# Mutating a minibinder against a bacterial four helix bundle protein

Target, a bacterial four helix bundle protein: MKIEKFEDLISWQESRKLNKSIYELTNSFILKDRDLSQQIRRASVSVMANIAEGFMRFGFKERKQFYTMSRSSLSELKSHFYIVLDLKLINQSDFDLIIQQIDIVGKLLSGMIRSIARYH

Starting minibinder: MMTIEEKAKLALKIMEENGIDIEDFIDSEDDDEFPMEFDNDEEEFKFVVLVIQSVYLDYIKPNLQ

The two are predicted to dock like this:
């Protein structure tokens, strides 16, 4: 496996799968709470986008900043899903599955951020 | 001369041989110390990312529910 473009990053690939899952889940309750659903979707898209943008930066300081912004958007996304659970907009099983996907992306992001910190 | 891909595979083998819990590597806050040398910072970055990706694919993903 070679890493030549942002599509080669598993963190990006998993964030793409997460985004698909989030659009499918939010389809089930967007008519009940449009504003929450839209905030969730925006946070999810930002996770993906910031990974891609960070990879394309020449400077490692800027790359780290974008990956950190992605991790921040991921934390926002996770927080929103506790609201979704409390409002009973999804069941516990769907909540547990989406949190697992969120946590996997978070671990992969933290690993990439750690790999950069050695060079600052 | 080893490619960064070959160095990443060797790193996983070294971790296994030394009894390192490979699944914990992805969560580690410690410095990653490997006996490899790299021509530049970009190659070393890609090497560490390849190790992380291999740990996820081979040791973590198969055990997810």
């Amino acid at each position: 496996m070679k890493i030549e473009k942002f599509e080669d990053l598993i963190s990006w690939q998993e964030s793409r799968k997460l985004n698909k899952s989030i659009y499918e889940l939010t389809n089930s309750f967007i008519l009940k709470d449009r504003d929450l659903s839209q905030q969730i979707r925006r946070a999810s898209v930002s996770v993906m986008a910031n990974i891609a943008e960070g990879f394309m930066r020449f400077g490692f300081k800027e790359r780290k900043q974008f990956y950190t912004m992605s991790r921040s958007s991921l934390s926002e996304l996770k927080s929103h899903f506790y609201i979704v659970l409390d409002l009973k907009l999804i069941n516990q099983s769907d909540f547990d599955l989406i949190i697992q996907q969120i946590d996997i992306v978070g671990k992969l992001l933290s690993g990439m951020i750690r790999s950069i910190a050695r060079y600052h | 001369m080893m490619t960064i891909e070959e160095k990443a595979k060797l790193a996983l083998k070294i971790m296994e041989e030394n009894g390192i819990d490979i699944e914990d590597f992805i969560d580690s806050e410690d410095d990653d110390e490997f006996p490899m040398e790299f021509d530049n910072d970009e190659e070393e970055f890609k090497f560490v990312v390849l190790v992380i990706q291999s740990v996820y694919l081979d040791y973590i993903k198969p055990n997810l529910q």

All structures and binding effects here are computed predictions, not experimental measurements.

## 1. I26→Y

With I26→Y in the binder's second helix, predicted affinity falls. Tyrosine rests against target K107 just as isoleucine did, but the binder shifts, loosening the packing of its D27 on target K107 and its Y56 on target E14. The larger ring may be awkward to accommodate here, and the starting design remains the current lead.

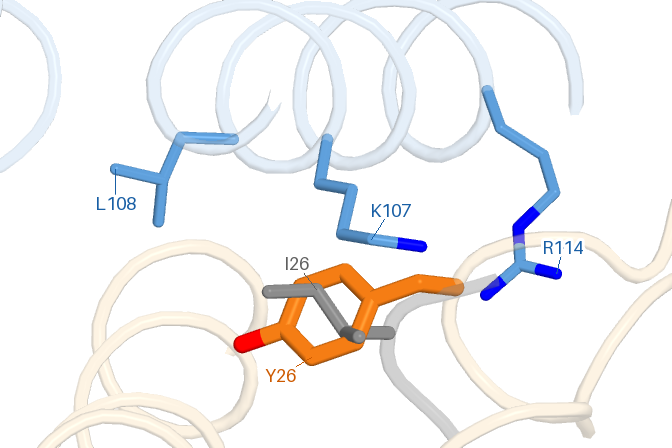
I26→Y beside target K107, L108 and R114, with the old side chain gray, the new one orange and target residues blue. Each close-up shows one of several predicted models, with close polar atoms joined by dashes; a bond that most other predictions lack is treated as absent in the text.

## 2. I52→E

The I52→E mutant, altered in the binder's third helix, underperforms badly in silico. Isoleucine lies against target G111, where the absence of a side chain lets a hydrophobic group approach the helix closely. With glutamate, no reliable complex emerges, probably because a carboxylate is costly to bury on such a surface.

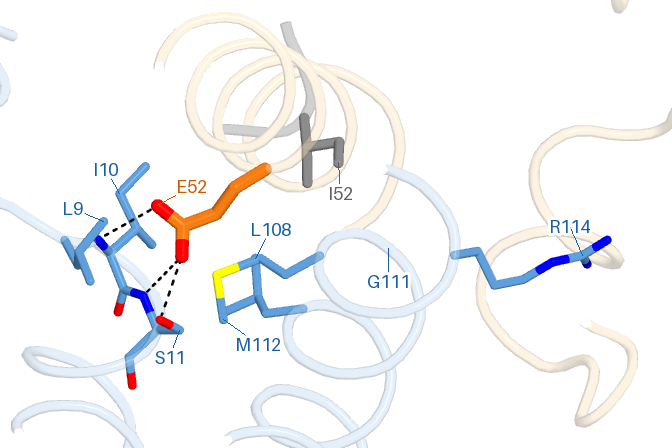
I52→E with target G111 and nearby L9, I10, L108 and M112.

## 3. D32→P

D32→P, in the binder's loop between helices 2 and 3, is predicted to boost binding. Aspartate made a salt bridge with target R114 and a backbone hydrogen bond to target R118; proline has no persistent contact in this model, and the binder repositions. Those lost interactions cannot explain a gain, though proline may restrict the loop usefully. This mutant becomes the current lead.

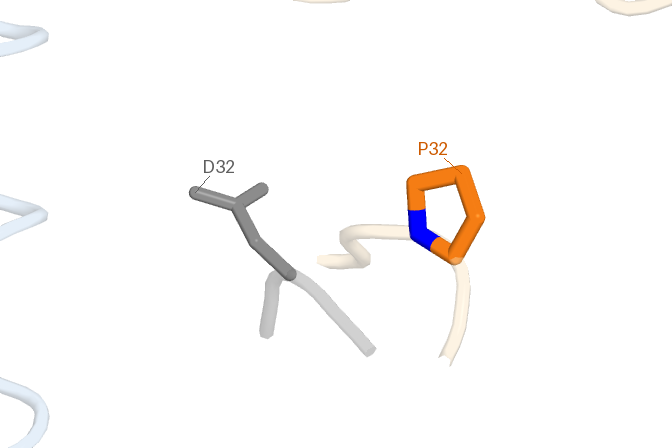
D32→P, with the old binder overlaid on the new pose and no target residue near enough to draw.

## 4. E42→Q/V48→Y

Predicted binding is much weaker for E42→Q/V48→Y, both in binder helix 3. E42 formed a salt bridge with target R63, while V48 fitted against target S115. The mutant cannot be placed confidently. Removing the charge could cost attraction, and tyrosine could crowd a site suited to valine, but the two effects cannot be separated.

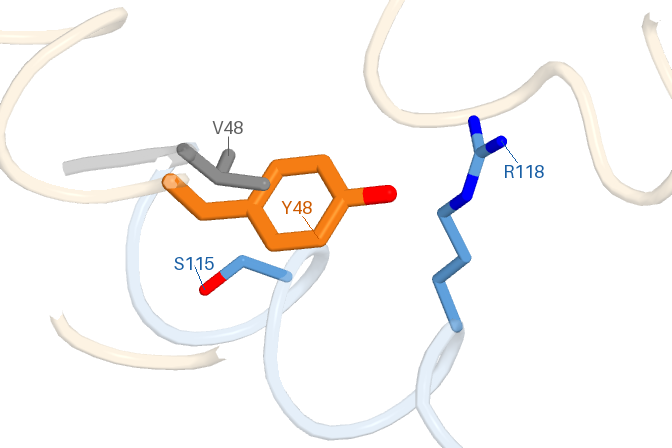
V48→Y next to target S115 and R118.

## 5. E44→W

Placing E44→W in binder helix 3 is predicted to diminish binding. Glutamate leaned on target Y119, whereas tryptophan hydrogen-bonds to the backbone of target S115. The binder moves, bringing its E23 and D27 to target R114 and its F45 to target F55. These additions apparently fail to repay the rearrangement, or the loss of an acid near a basic stretch of the target.

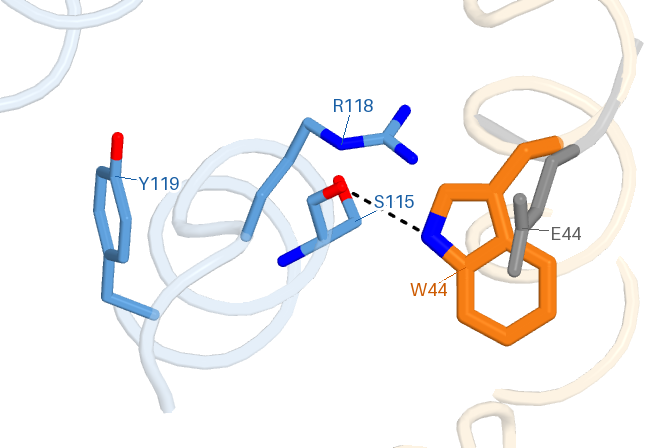
E44→W among target S115, R118 and Y119.

## 6. Q53→I

Predicted affinity falls steeply with Q53→I in binder helix 3. Glutamine both packs against target I10 and hydrogen-bonds to its backbone, and the mutant has no convincing bound arrangement. Isoleucine might seem a natural partner for another isoleucine, but it cannot hydrogen-bond through its side chain, which could leave a target backbone group unsatisfied.

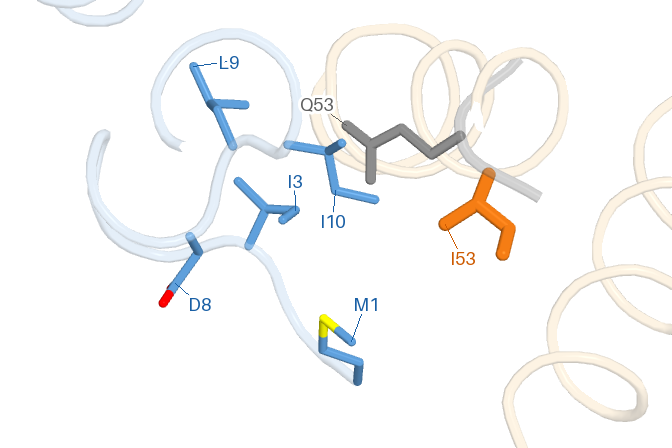
Q53→I with target M1, I3, D8, L9 and I10.

## 7. S28→D/L64→Q

S28→D/L64→Q, in the binder's central loop and C-terminal tail, is expected to be a far weaker binder. S28 only grazed target R114, while L64 lay against target Q100 and I104. Neither replacement keeps a stable contact, although binder F38 now reaches I104. Losing the leucine's hydrophobic cover is a plausible cause, but the aspartate may also contribute.

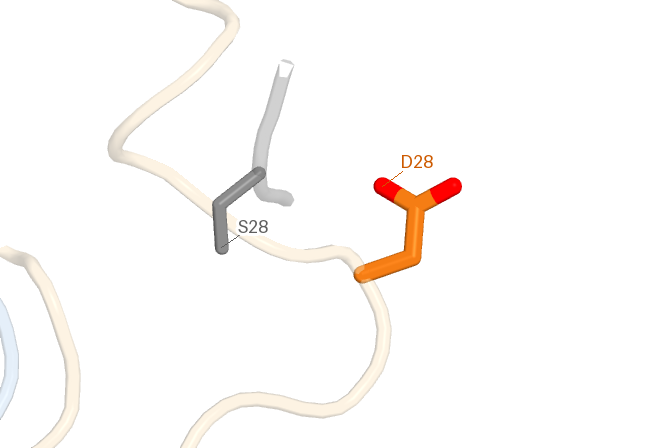
S28→D, with the old binder superposed on the new pose and no target residue within drawing distance.

## 8. E5→L/L50→R

Combining E5→L in binder helix 1 with L50→R in helix 3 sharply lowers predicted affinity. E5 brushed target M1 and K2, and L50 packed against target I3. No trustworthy complex is obtained. Arginine puts a charge against a nonpolar side chain, while leucine removes an acid near a lysine; either could be responsible.

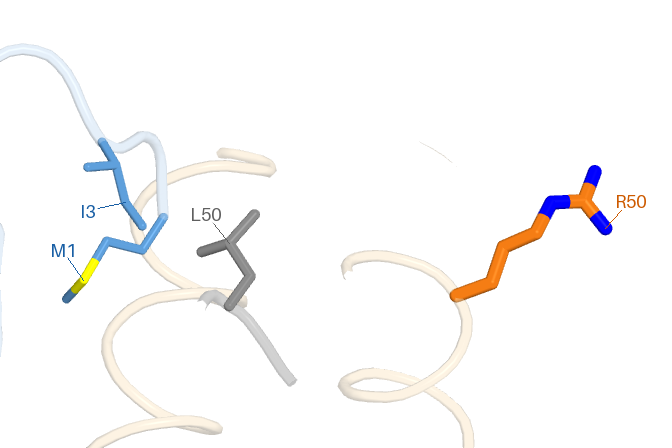
L50→R beside target M1 and I3, with the mutant overlaid on the earlier design's pose.

## 9. M36→F

M36→F, in the binder's central loop, outperforms the current lead in silico. Neither methionine nor phenylalanine touches the target consistently, yet the binder settles into a different position. Direct contacts offer no explanation; the rigid ring may help organize the binder itself. The mutation is carried forward alongside D32→P.

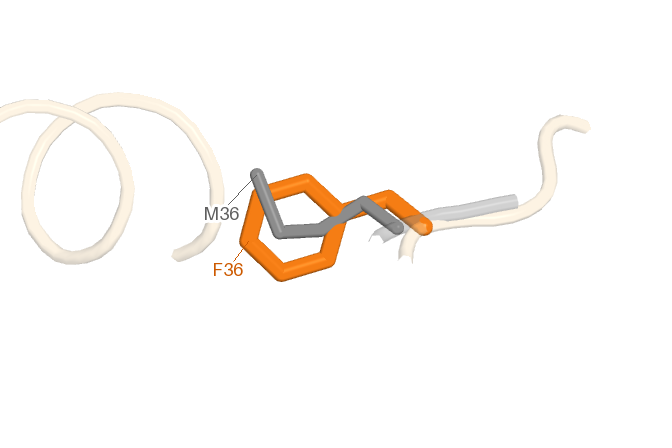
M36→F, with no target residue close enough to show.

## 10. Q53→K

For Q53→K in binder helix 3, predicted binding is far weaker. The glutamine's packing and backbone hydrogen bond at target I10 give way to a complex too uncertain to interpret. Lysine can donate hydrogen bonds, but it is longer and charged. Taken with the isoleucine mutant, this suggests the site needs the shape and neutral polarity of an amide.

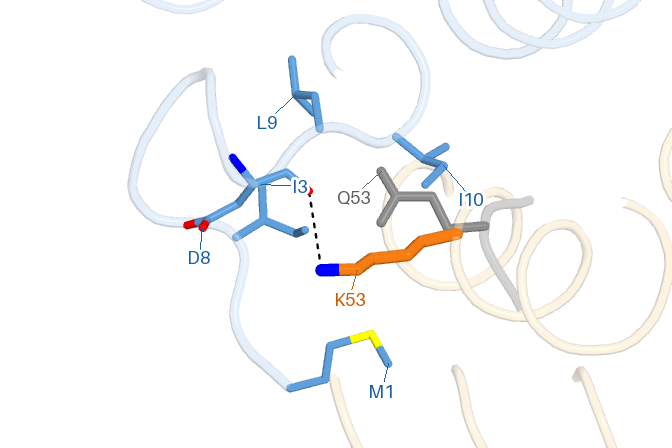
Q53→K with target M1, I3, D8, L9 and I10.

## 11. I26→Y/S28→G

Predicted affinity rises with I26→Y/S28→G, in binder helix 2 and the following loop. Y26 preserves the isoleucine's packing on target K107 and L108 and its backbone hydrogen bond to target R114. G28 gives up the serine's backbone bond to R114, and binder D31 stops packing on target R118. Meanwhile, binder D41, F45 and V49 gain contact with target Y119, S115 and M112, respectively.

Glycine's flexibility may help helix 3 seat more closely. Tyrosine alone was unfavorable in mutant 1, but that design also lacked P32 and F36, so glycine cannot take sole credit. Both mutations join the current lead.

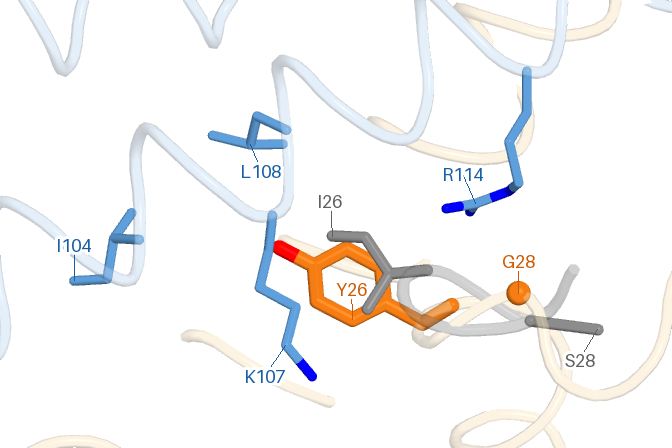
I26→Y/S28→G with target I104, K107, L108 and R114.

## 12. E42→S/E44→Q

E42→S/E44→Q, in binder helix 3, is predicted to diminish binding greatly. S42 loses the salt bridge to target R63, while Q44 stays against target Y119. Binder Y26, D41 and F45 also lose their packing on target L108, Y119 and S115, respectively. As in mutant 4, removing E42 accompanies a large predicted loss, suggesting its charge matters, though neither mutant isolates it.

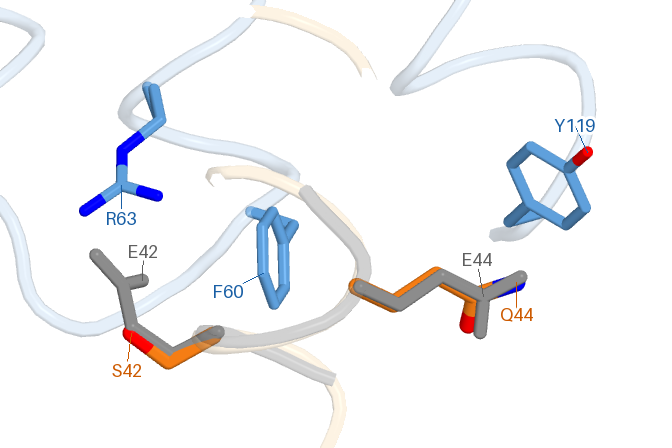
E42→S/E44→Q near target F60, R63 and Y119.

## 13. V48→Q/Q65→T

The V48→Q/Q65→T mutant, changed in helix 3 and at the binder's C terminus, underperforms by a wide margin in silico. Valine packed on target S115 and R118; glutamine keeps S115 and hydrogen-bonds to it and target Y119. Binder position 65 stays peripheral, skimming target Q100 and now L97.

Elsewhere, binder D27 loses its salt bridge to target K107, and binder F45 and K46 lose packing on target Y67 and I3. The longer glutamine may disturb the fit despite its hydrogen bonds, although the threonine cannot be excluded.

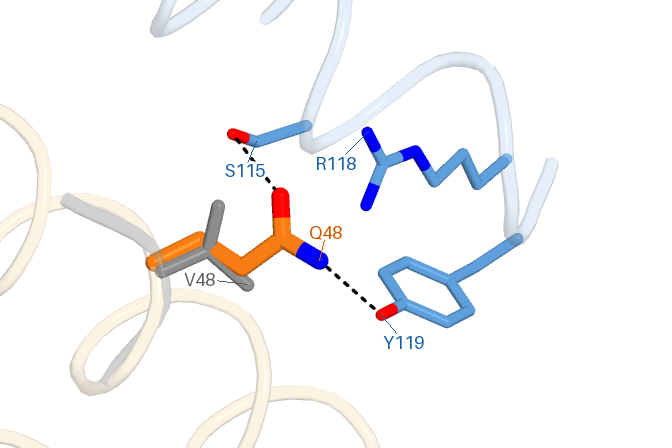
V48→Q among target S115, R118 and Y119.

## 14. D31→G

D31→G in the binder's central loop produces a large fall in predicted affinity. Aspartate formed a salt bridge with target R118; glycine makes only glancing contact with R114 and R118. Binder F25 and G28 gain backbone hydrogen bonds to R114, but binder D41 trades target Y119 for H120, and binder F45 leaves target S115. The aspartate probably anchors the loop, and glycine may also make it too mobile.

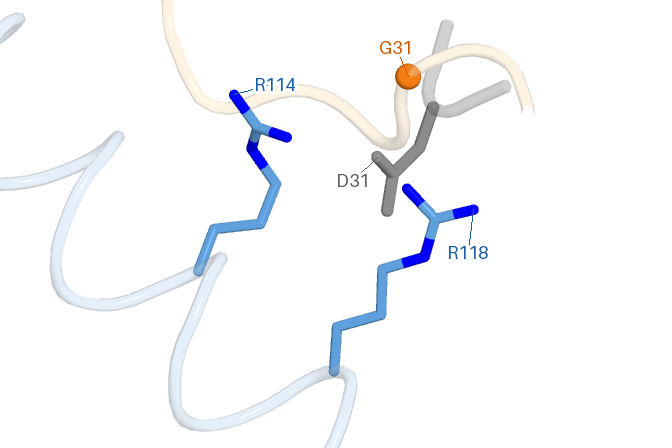
D31→G beside target R114 and R118.

## 15. E5→K

With E5→K in binder helix 1, the design is expected to be a much weaker binder. Glutamate rested against target K2, whereas lysine merely brushes target M1, consistent with repulsion between like charges. Binder D31 and V48 gain packing on target R118 and Y119, but binder D41, F45 and V49 lose it on target Y119, Y67 and M112. A change at the edge seems to unsettle the center.

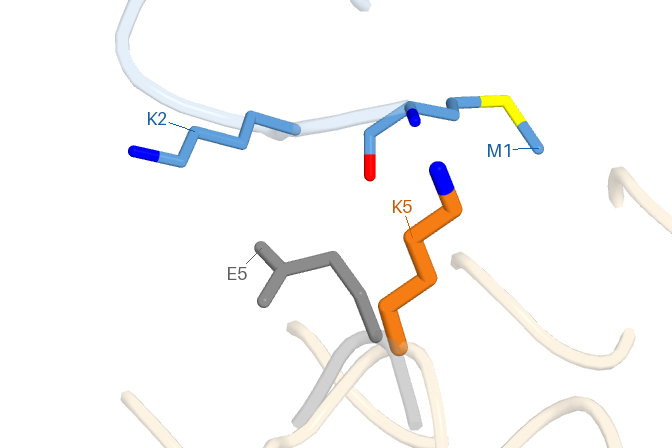
E5→K next to target M1 and K2.

## 16. Y56→M

Predicted affinity drops sharply on making Y56→M in binder helix 3. Tyrosine nestles among target I10, E14, I104 and L108 and hydrogen-bonds to E14. The mutant yields no dependable binding mode. Methionine is hydrophobic, but it lacks the broad ring and hydroxyl that probably let tyrosine serve both the nonpolar patch and its acidic rim.

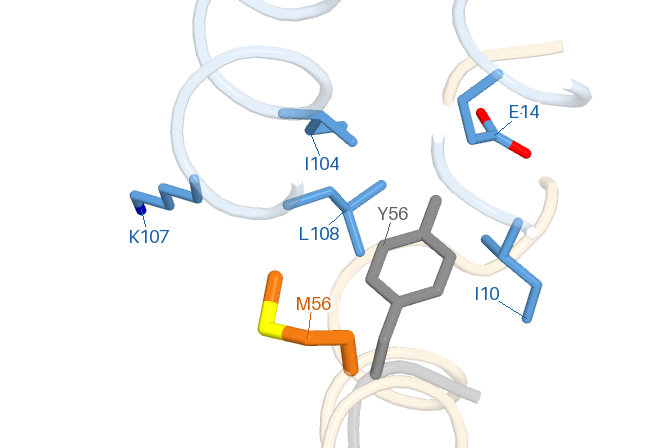
Y56→M with target I10, E14, I104, K107 and L108.

## 17. E5→D/V49→H

Predicted binding is weaker for E5→D/V49→H, in binder helices 1 and 3. Aspartate keeps the charge but slips from target K2 to graze M1, so reach may matter too. Histidine retains valine's packing on target I3 and M112, adds target L9 and Y67, and hydrogen-bonds to Y67.

The binder's F25, D31 and E33 make new contacts with target R114 or R118, but its Y26 leaves target L108, and its D41 and E44 leave target Y119. Burying a polar ring could also be costly; the blame cannot be divided.

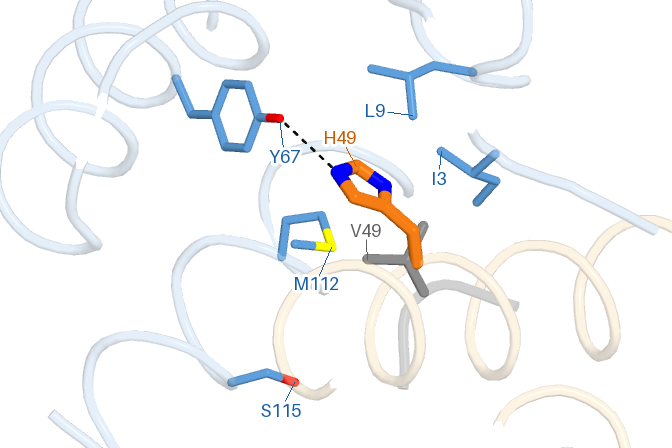
V49→H among target I3, L9, Y67, M112 and S115.

## 18. K9→E

K9→E in binder helix 1 leaves predicted affinity essentially unchanged. Neither side chain engages the target steadily, which probably explains why the charge reversal is tolerated. Binder D41 and Q53 lose packing on target Y119 and M1 without evident cost. The current lead keeps K9.

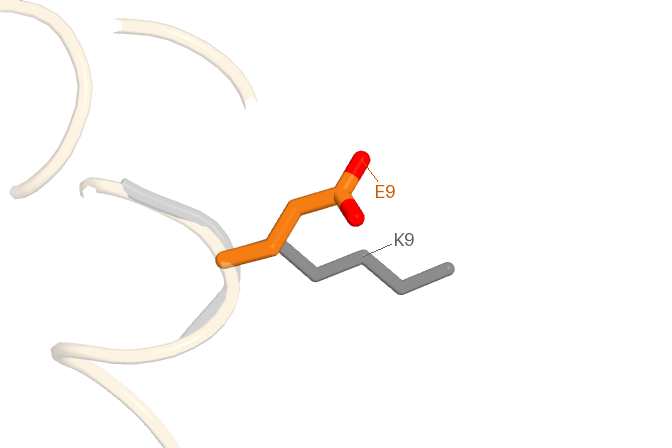
K9→E, with no target residue near enough to draw.

## The final design and what the predictions favor

The best design is mutant 11, carrying I26→Y/S28→G/D32→P/M36→F. Its predicted binding is much stronger than that of the starting design, and its interface is modelled with confidence.

Final sequence: MMTIEEKAKLALKIMEENGIDIEDFYDGEDDPEFPFEFDNDEEEFKFVVLVIQSVYLDYIKPNLQ

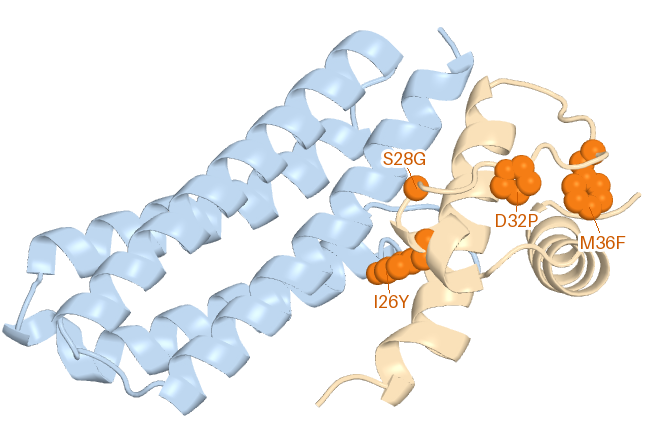
The final complex, with the target pale blue, the binder pale orange and side chains that differ from the start shown as orange spheres.

The predictions favor a closely fitted binder helix 3 at the center of the interface. They call for a hydrophobic side chain at position 52 over target G111, glutamine at 53 for the backbone of target I10, and tyrosine at 56 between target I10, E14, I104 and L108. Binder F45, never mutated, spans target F60, R63, Y67 and I116. Nonpolar V48, V49, L50 and L64 also appear preferred, though each was changed only in a double mutant.

Around this core, the models favor acids facing the target's basic residues: binder D31 at R118, E5 near K2 and, less certainly, E42 at R63 and the untested D27 at K107. The predicted gains all involve helix 2 or the central loop, apparently through changes in how the binder sits.

The predictions argue against charges in the hydrophobic core, replacing Q53 or Y56, removing the flanking acids, and introducing larger side chains at 44, 48 or 49, where added hydrogen bonds never came with stronger predicted binding.